# Redesigning a minibinder for a Lokiarchaeota winged helix protein

The target was a winged helix DNA-binding domain-containing protein from Candidatus Lokiarchaeota.

Target sequence: MTTKNSDIKEKMDKIGGIDKIIHSTGRLKIISLLYGIEEADFVFIRGQTGLTWGNLSVQATKLEESGYIKIEKKYKRKKPLTIASLTKEGRLAFEKYRKQMQDVLNQD

Starting binder: QKLRYKIKKAEFRSFFKEFLKLFEKLARKEAKRGGKKGRRAEEDDFDEIAAFLAALYDFMERNQ

Predicted starting complex, target first:
């Protein structure tokens, strides 16, 4: 349904600057989860988002490369632990994304 | 099993309620234009995001 789907896509294009790093199902789930908590390990993130381990790794890396999350690898009792948290930049970008998507909804 | 060490419940609830409403409205708008459930734009999985946010909100409500 290109015409009908492209109506919302057209509105996003006209507003411009919709963050394509955030506007992805997997990455949006991750960043939304991290917005509400200070940090989470990858086991928790996978459980809440339903992503596969491979997909979680890829999407979290893209968010880290954009500066939106911090990924920290630690050892606890000789077990590796991967922890993610939202950066200041990621928090601001996510809040901007939410406003932009509200604007898309409000366009006629 | 360290899940979280701090969550500000009221702020979290307010944010997710509004964010959930946003994606529910987007999903309805897209569905009405398409006339078909289950069909999605390639990058616009509004229904899936709304379902995720609803489940996360319910999870946070149950874990006091």
């Amino acid at each position: 349904m290109t015409t009908k789907n492209s109506d919302i896509k057209e509105k996003m294009d006209k507003i411009g600057g919709i963050d394509k790093i955030i506007h992805s199902t997997g990455r949006l789930k991750i960043i939304s989860l991290l917005y509400g908590i200070e940090e989470a390990d990858f086991v928790f993130i996978r459980g809440q988002t339903g992503l596969t381990w491979g997909n979680l790794s890829v999407q979290a890396t893209k968010l880290e490369e954009s500066g939106y999350i911090k990924i920290e690898k630690k050892y606890k009792r000789k077990k590796p632990l991967t922890i993610a948290s939202l950066t200041k930049e990621g928090r601001l970008a996510f809040e901007k994304y939410r406003k932009q998507m509200q604007d898309v909804l409000n366009q006629d | 099993q360290k899940l979280r060490y701090k969550i500000k419940k009221a702020e979290f609830r307010s944010f997710f309620k509004e964010f959930l409403k946003l994606f529910e409205k987007l999903a309805r708008k897209e569905a009405k234009r398409g006339g078909k459930k289950g069909r999605r734009a390639e990058e616009d999985d509004f229904d899936e995001i709304a379902a995720f946010l609803a489940a996360l909100y319910d999870f946070m409500e149950r874990n006091q």

All structures and binding effects here are model predictions, and experiments might show something different.

## 1. Arg40Lys and Ile49Asn

This candidate was a much poorer predicted binder than the starting design, which remained the parent. In the binder's second helix, Ile49 had rested against target Thr25, Leu28 and Lys29; asparagine kept only Leu28, and the pose shifted. Loop position 40 made no lasting contact either way, so the likelier cause was a polar amide replacing a hydrophobic side chain.

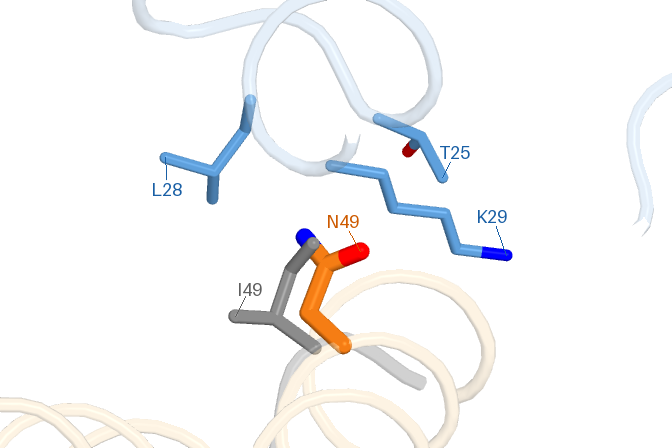
Ile49Asn, with the old side chain in gray, the new one in orange, and target Thr25, Leu28 and Lys29 in blue. The close-ups each come from a single predicted structure, whose polar contacts are dashed; the discussion ignores those that don't recur across predictions.

## 2. Arg4Tyr and Asp44Ala

Computed binding went up, and this candidate became the parent. Arg4, in the binder's strand, had no stable partner. As the pose shifted, tyrosine lay against target Glu39, Ala40, Asp41, Lys76, Leu81 and Ile83, hydrogen bonding to Glu39 and pairing backbones with Asp41. In the binder's loop, Ala44 traded aspartate's hydrogen bond to target His23 for a backbone pairing, and nestled against His23 and Ser24. Either mutation could have contributed.

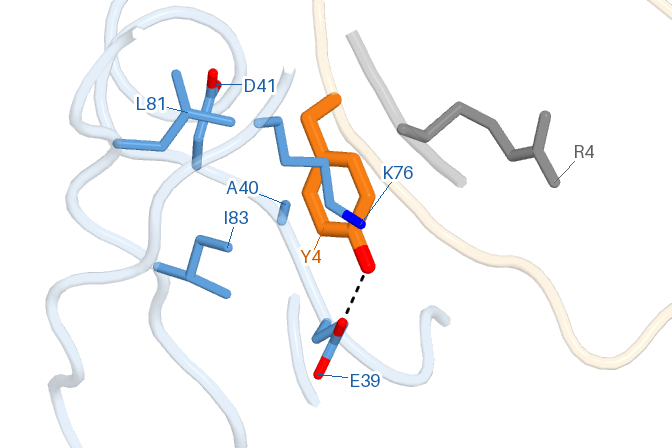
Arg4Tyr near target Glu39, Ala40, Asp41, Lys76, Leu81 and Ile83, with the old binder laid onto the new pose.

## 3. Glu43Pro and Phe59Val

Together, these mutations were expected to hurt. Proline in the loop stayed against target His23 but gave up the salt bridge to target Lys9, and the binder's neighboring Ala44 lost its backbone pairing. In the second helix, Phe59 had reached target Phe44 and Gln48, whereas valine only grazed Gln48. Both losses were plausible causes.

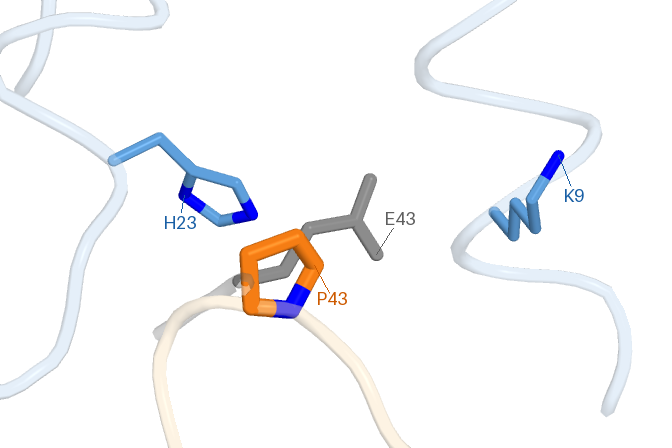
Glu43Pro beside target Lys9 and His23.

## 4. Tyr5Phe

Computed binding was essentially unchanged, so the parent stayed. Both rings sat against target Ala40 and Phe44, suggesting that the hydroxyl added little at this strand position.

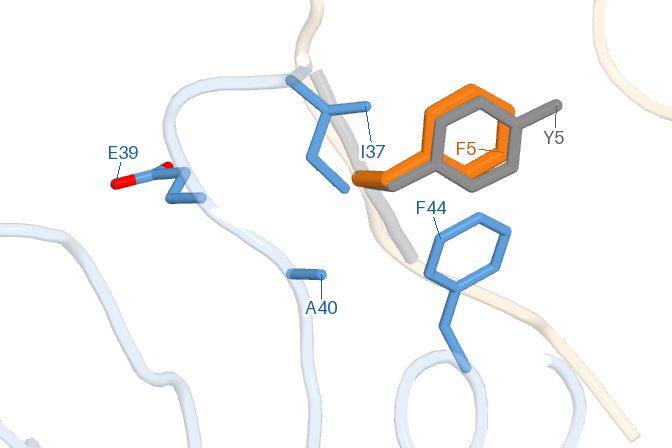
Tyr5Phe with target Ile37, Glu39, Ala40 and Phe44.

## 5. Phe12Ala

This candidate was a better predicted binder and took over as parent. Alanine in the first helix kept phenylalanine's contact with target Gly36, while the binder's Tyr5 and Phe16 both gained contact with target Ile37. Removing the bulky ring may have let the surrounding residues settle closer.

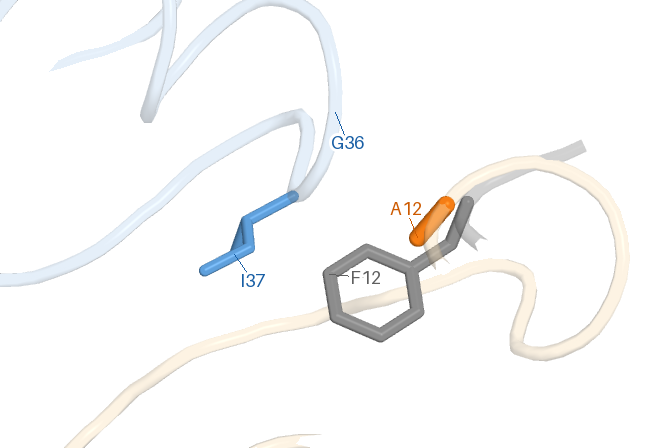
Phe12Ala next to target Gly36 and Ile37.

## 6. Tyr5Met and Lys29Ser

The pair left predicted binding about level and was not kept. Methionine lost the ring's contacts with target Ile37, Ala40 and Phe44, and the binder's Tyr4 lost its backbone pairing. Serine, in the first helix, gave up a hydrogen bond to the backbone of target Leu105 but removed a positive charge near target Lys11. Relief of that repulsion may have offset the losses.

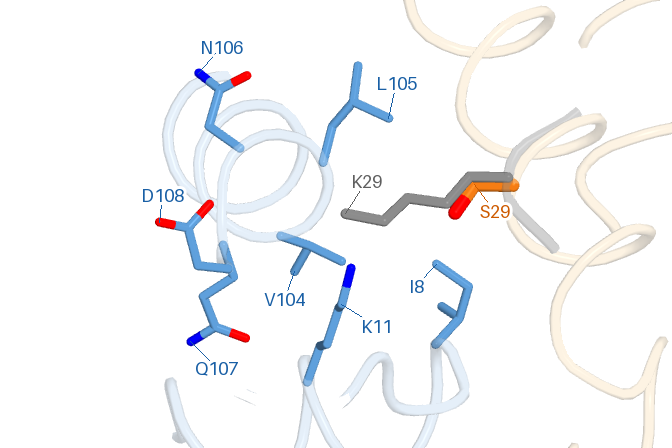
Lys29Ser with target Ile8, Lys11 and the stretch from Val104 to Asp108.

## 7. Phe16Leu

This mutation made no clear difference to computed binding, and Phe16 stayed. The ring, in the first helix, had touched target Leu33, Gly36 and Ile37; leucine met Tyr35 and Phe94 instead. Neighboring binder residues also changed partners, so new hydrophobic contacts apparently compensated for the old ones.

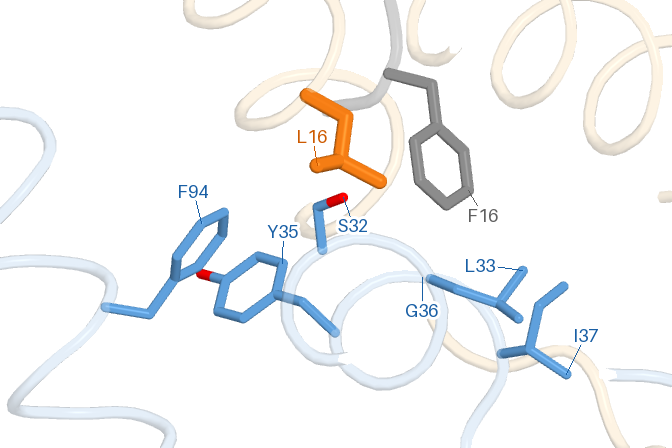
Phe16Leu among target Ser32, Leu33, Tyr35, Gly36, Ile37 and Phe94.

## 8. Lys8Arg and Glu18Asp

Predicted binding held steady, and neither mutation was carried forward. Arginine lost the salt bridge that Lys8 had made from its loop to target Glu38, while either acid at helix position 18 only brushed target Arg98. That salt bridge seemed to be dispensable.

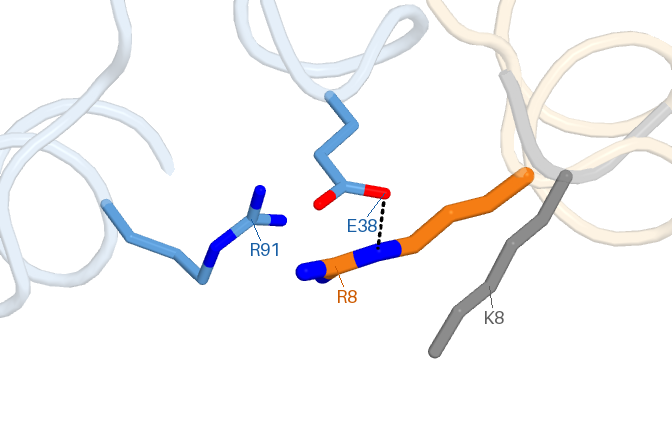
Lys8Arg near target Glu38 and Arg91.

## 9. Tyr5Met and Ala44Thr

Computed binding went down. Methionine again abandoned target Ile37, Ala40 and Phe44. Threonine hydrogen bonded to target His23 and Ser24, but lost alanine's backbone pairing with His23 and its close fit against Ser24. The earlier tolerance of Tyr5Met cast suspicion on threonine, although Lys29Ser could have masked a cost in that candidate.

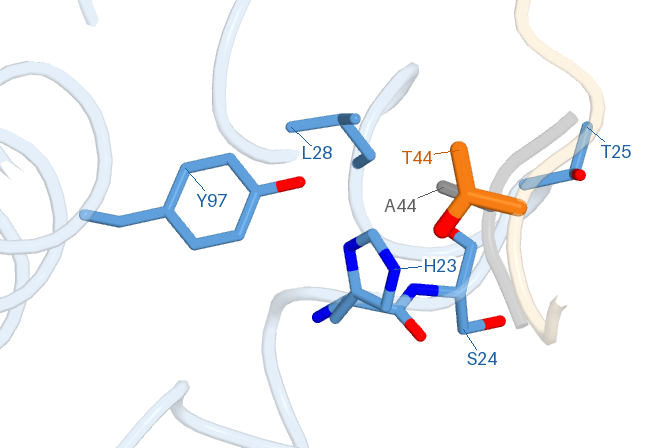
Ala44Thr with target His23, Ser24, Thr25, Leu28 and Tyr97.

## 10. Phe52Arg

The result was a poorer predicted binder. From the second helix, Phe52 had lain against target Lys29, Leu33, Gln48 and Thr49. Arginine hydrogen bonded to the backbone of target Gly47 and Gln48 but lost Leu33. Those bonds probably could not repay the loss of hydrophobic packing and the placement of a positive charge beside target Lys29.

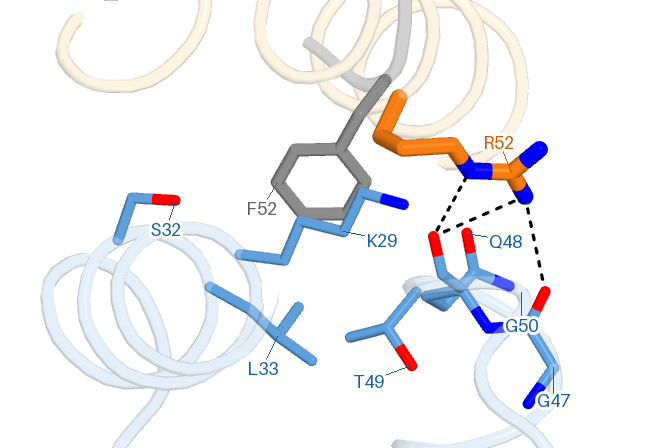
Phe52Arg with target Lys29, Ser32, Leu33 and Gly47 through Gly50.

## 11. Lys2Asn and Leu22Pro

Computed binding fell steeply. Position 2, near the binder's N terminus, touched the target only lightly with either residue. Leu22 had fitted against target Met101, Gln102 and Leu105, and proline held none of them. Proline lacks the backbone NH that a helix needs, so it probably distorted the first helix as well as removing a hydrophobic anchor.

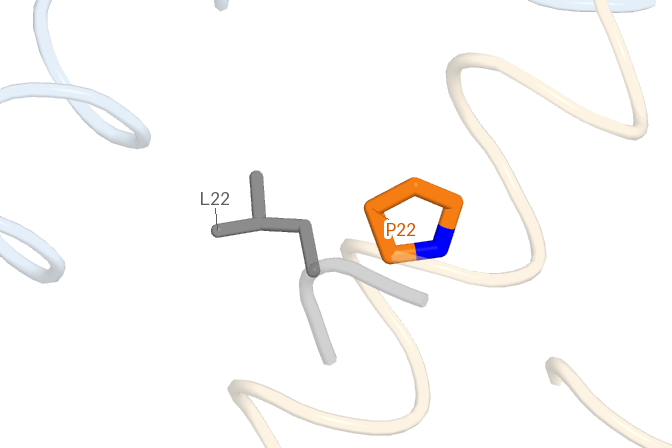
Leu22Pro, with the old binder laid onto the new pose and no target residue close enough to draw.

## 12. Phe15Thr and Lys25Val

These mutations in the first helix were expected to hurt. Phe15 had spanned target Ser32, Tyr35, Gly36, Phe94 and Arg98, but the small, polar threonine reached only Tyr35. Valine preserved lysine's contact with target Leu105. Losing the ring was the likelier explanation, though neither mutation was tried alone.

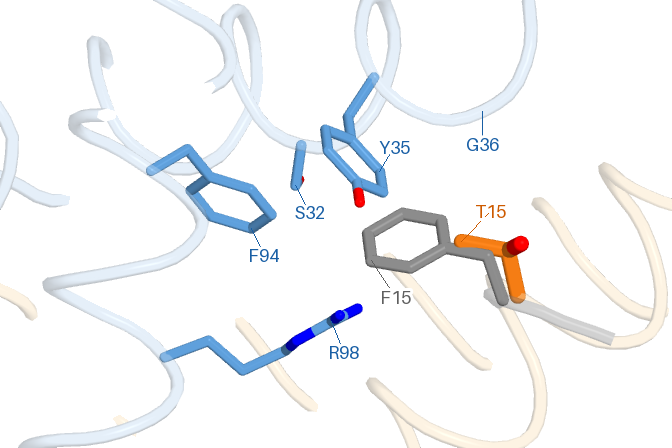
Phe15Thr with target Ser32, Tyr35, Gly36, Phe94 and Arg98.

## 13. Leu3Ala and Met60Ile

This pair was expected to help, and the candidate became the parent. Alanine, just before the binder's strand, kept leucine's contacts with target Val43 and Phe44. Position 60, in the second helix, had no consistent target partner before or after. The contacts did not explain the gain.

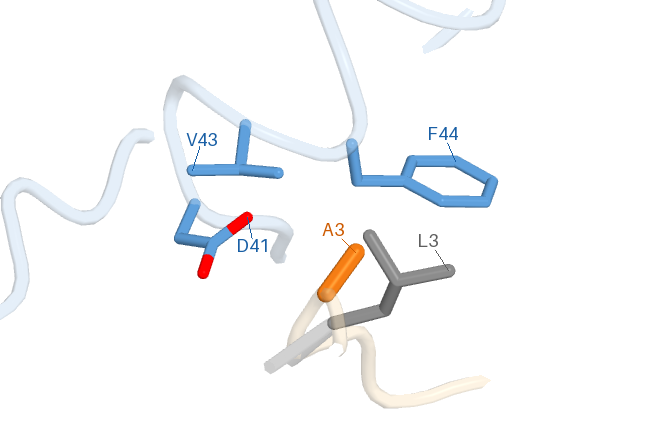
Leu3Ala beside target Asp41, Val43 and Phe44.

## 14. Lys2Asn and Ile49Glu

Computed binding dropped. Asn2 made only glancing contacts where lysine had made no lasting ones. Glu49 kept target Leu28 and hydrogen bonded to Ser32 and the Lys29 backbone, but lost Thr25. The binder's Phe15 also came away from target Ser32, Phe94 and Arg98, suggesting that a carboxylate between the helices disturbed nearby packing.

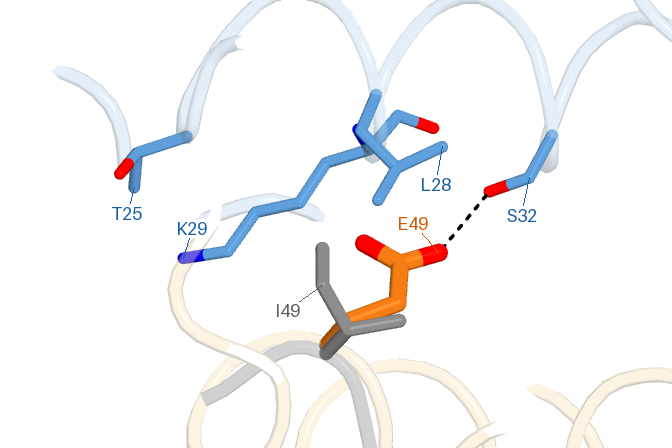
Ile49Glu with target Thr25, Leu28, Lys29 and Ser32.

## 15. Lys8Arg and Ile49Glu

This candidate was also a poorer predicted binder than the parent. Arg8 formed a salt bridge with target Glu38, which lysine had only skimmed in this parent. Glu49 again exchanged target Thr25 for hydrogen bonds to Lys29 and Ser32, and the binder's Phe15 again lost contacts. The repeated pattern pointed to the glutamate.

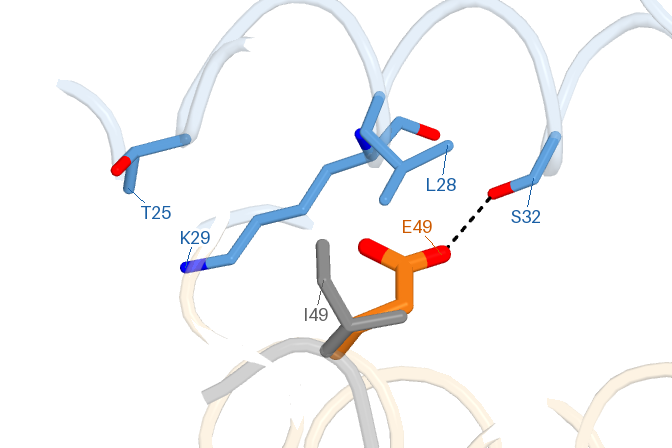
Ile49Glu near target Thr25, Leu28, Lys29 and Ser32.

## 16. Lys8Arg

On its own, this mutation barely moved computed binding and was not kept. Arginine, like lysine, only brushed target Glu38. This implicated Ile49Glu in the preceding decline.

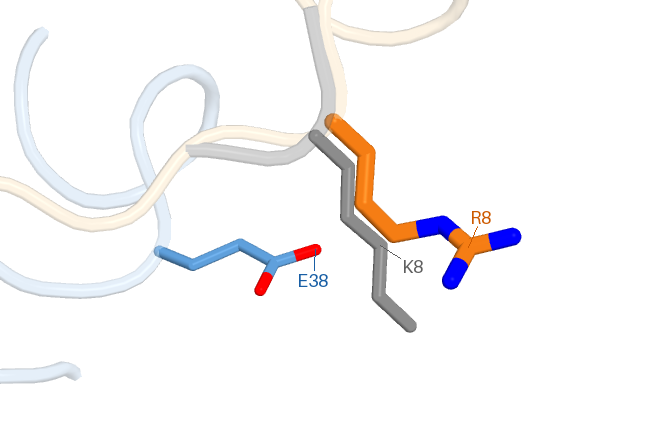
Lys8Arg beside target Glu38.

## 17. Lys2Asn

Predicted binding stayed about the same, as did the parent. Neither side chain held on to the target, supporting the view that Leu22Pro and Ile49Glu had caused the losses when paired with this mutation.

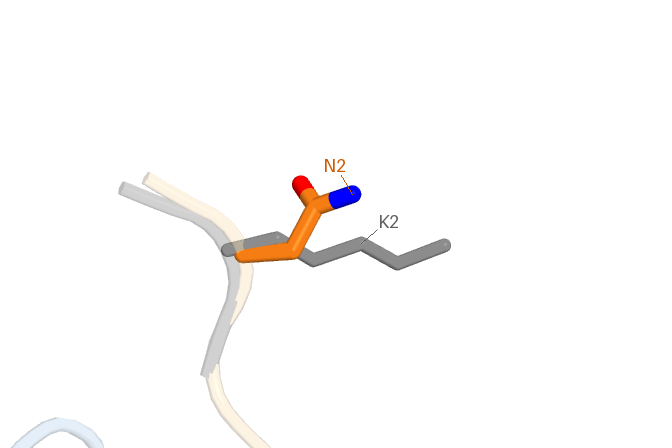
Lys2Asn, with no target residue near enough to draw.

## 18. Phe16Leu

On this parent, computed binding went down. Phe16 had covered target Ser32, Leu33, Gly36 and Ile37, while leucine merely grazed Ser32 and Gly36. Unlike in candidate 7, it found no replacement contacts with target Tyr35 and Phe94, which may explain why the same mutation was now costly.

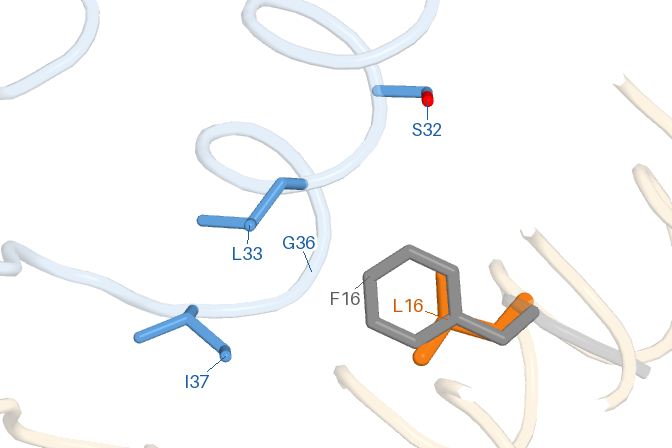
Phe16Leu with target Ser32, Leu33, Gly36 and Ile37.

## 19. Ile49Tyr

Tyrosine gave a poorer predicted binder. It touched target Leu28 and Lys29 and hydrogen bonded to Ser32, but lost Thr25, while the binder's Phe19 lost target Leu28 and Ser32. Asparagine, glutamate and tyrosine had all introduced a polar group and surrendered Thr25, suggesting that this site suited a compact aliphatic side chain.

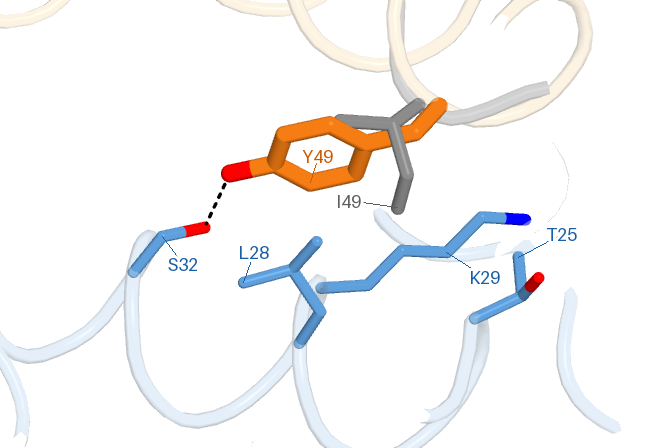
Ile49Tyr among target Thr25, Leu28, Lys29 and Ser32.

## The final design

Candidate 13 was the best overall, carrying Leu3Ala, Arg4Tyr, Phe12Ala, Asp44Ala and Met60Ile. It was a much better predicted binder than the starting design, and its interface was modelled with confidence.

Final binder: QKAYYKIKKAEARSFFKEFLKLFEKLARKEAKRGGKKGRRAEEADFDEIAAFLAALYDFIERNQ

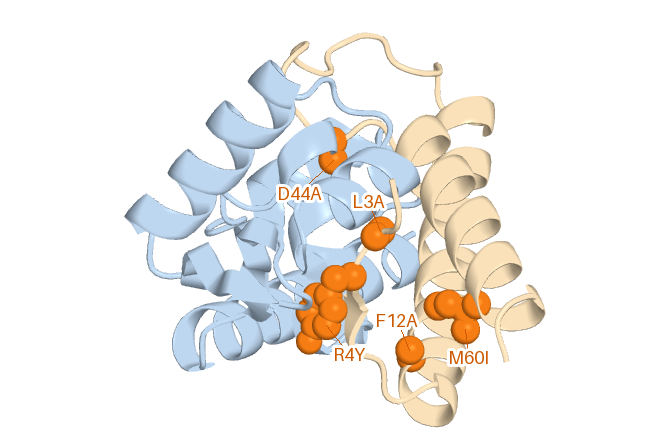
The final complex, with the target in pale blue, the binder in pale orange, and side chains that differ from the start as orange spheres.

## What the predictions favored

The predictions favored a hydrophobic face across both binder helices. In the first, Phe15 and Phe16 covered the target surface from Ser32 to Ile37, with Phe15 also reaching Phe94 and Arg98, while Leu22 met target Met101 and Leu105. In the second, Ile49 fitted target Thr25 and Leu28, and Phe52 reached target Leu33. Binder Phe19, Phe23, Leu26 and Leu56 completed this face but were never varied.

At the edges, the favored design set Tyr4 along the target strand at Glu39 to Asp41, an aromatic ring at position 5 against target Phe44, and Ala44 close to the backbone of target His23. Alanine was preferred to phenylalanine at binder position 12, opposite target Gly36, and sufficed at position 3. The swaps tried at positions 2 and 8 mattered little.

The changes to avoid were polar or charged groups at binder positions 49 and 52, proline at 22 and, less certainly, smaller side chains at 15, 16 and 59. New hydrogen bonds did not rescue predicted binding when they came at the expense of hydrophobic packing.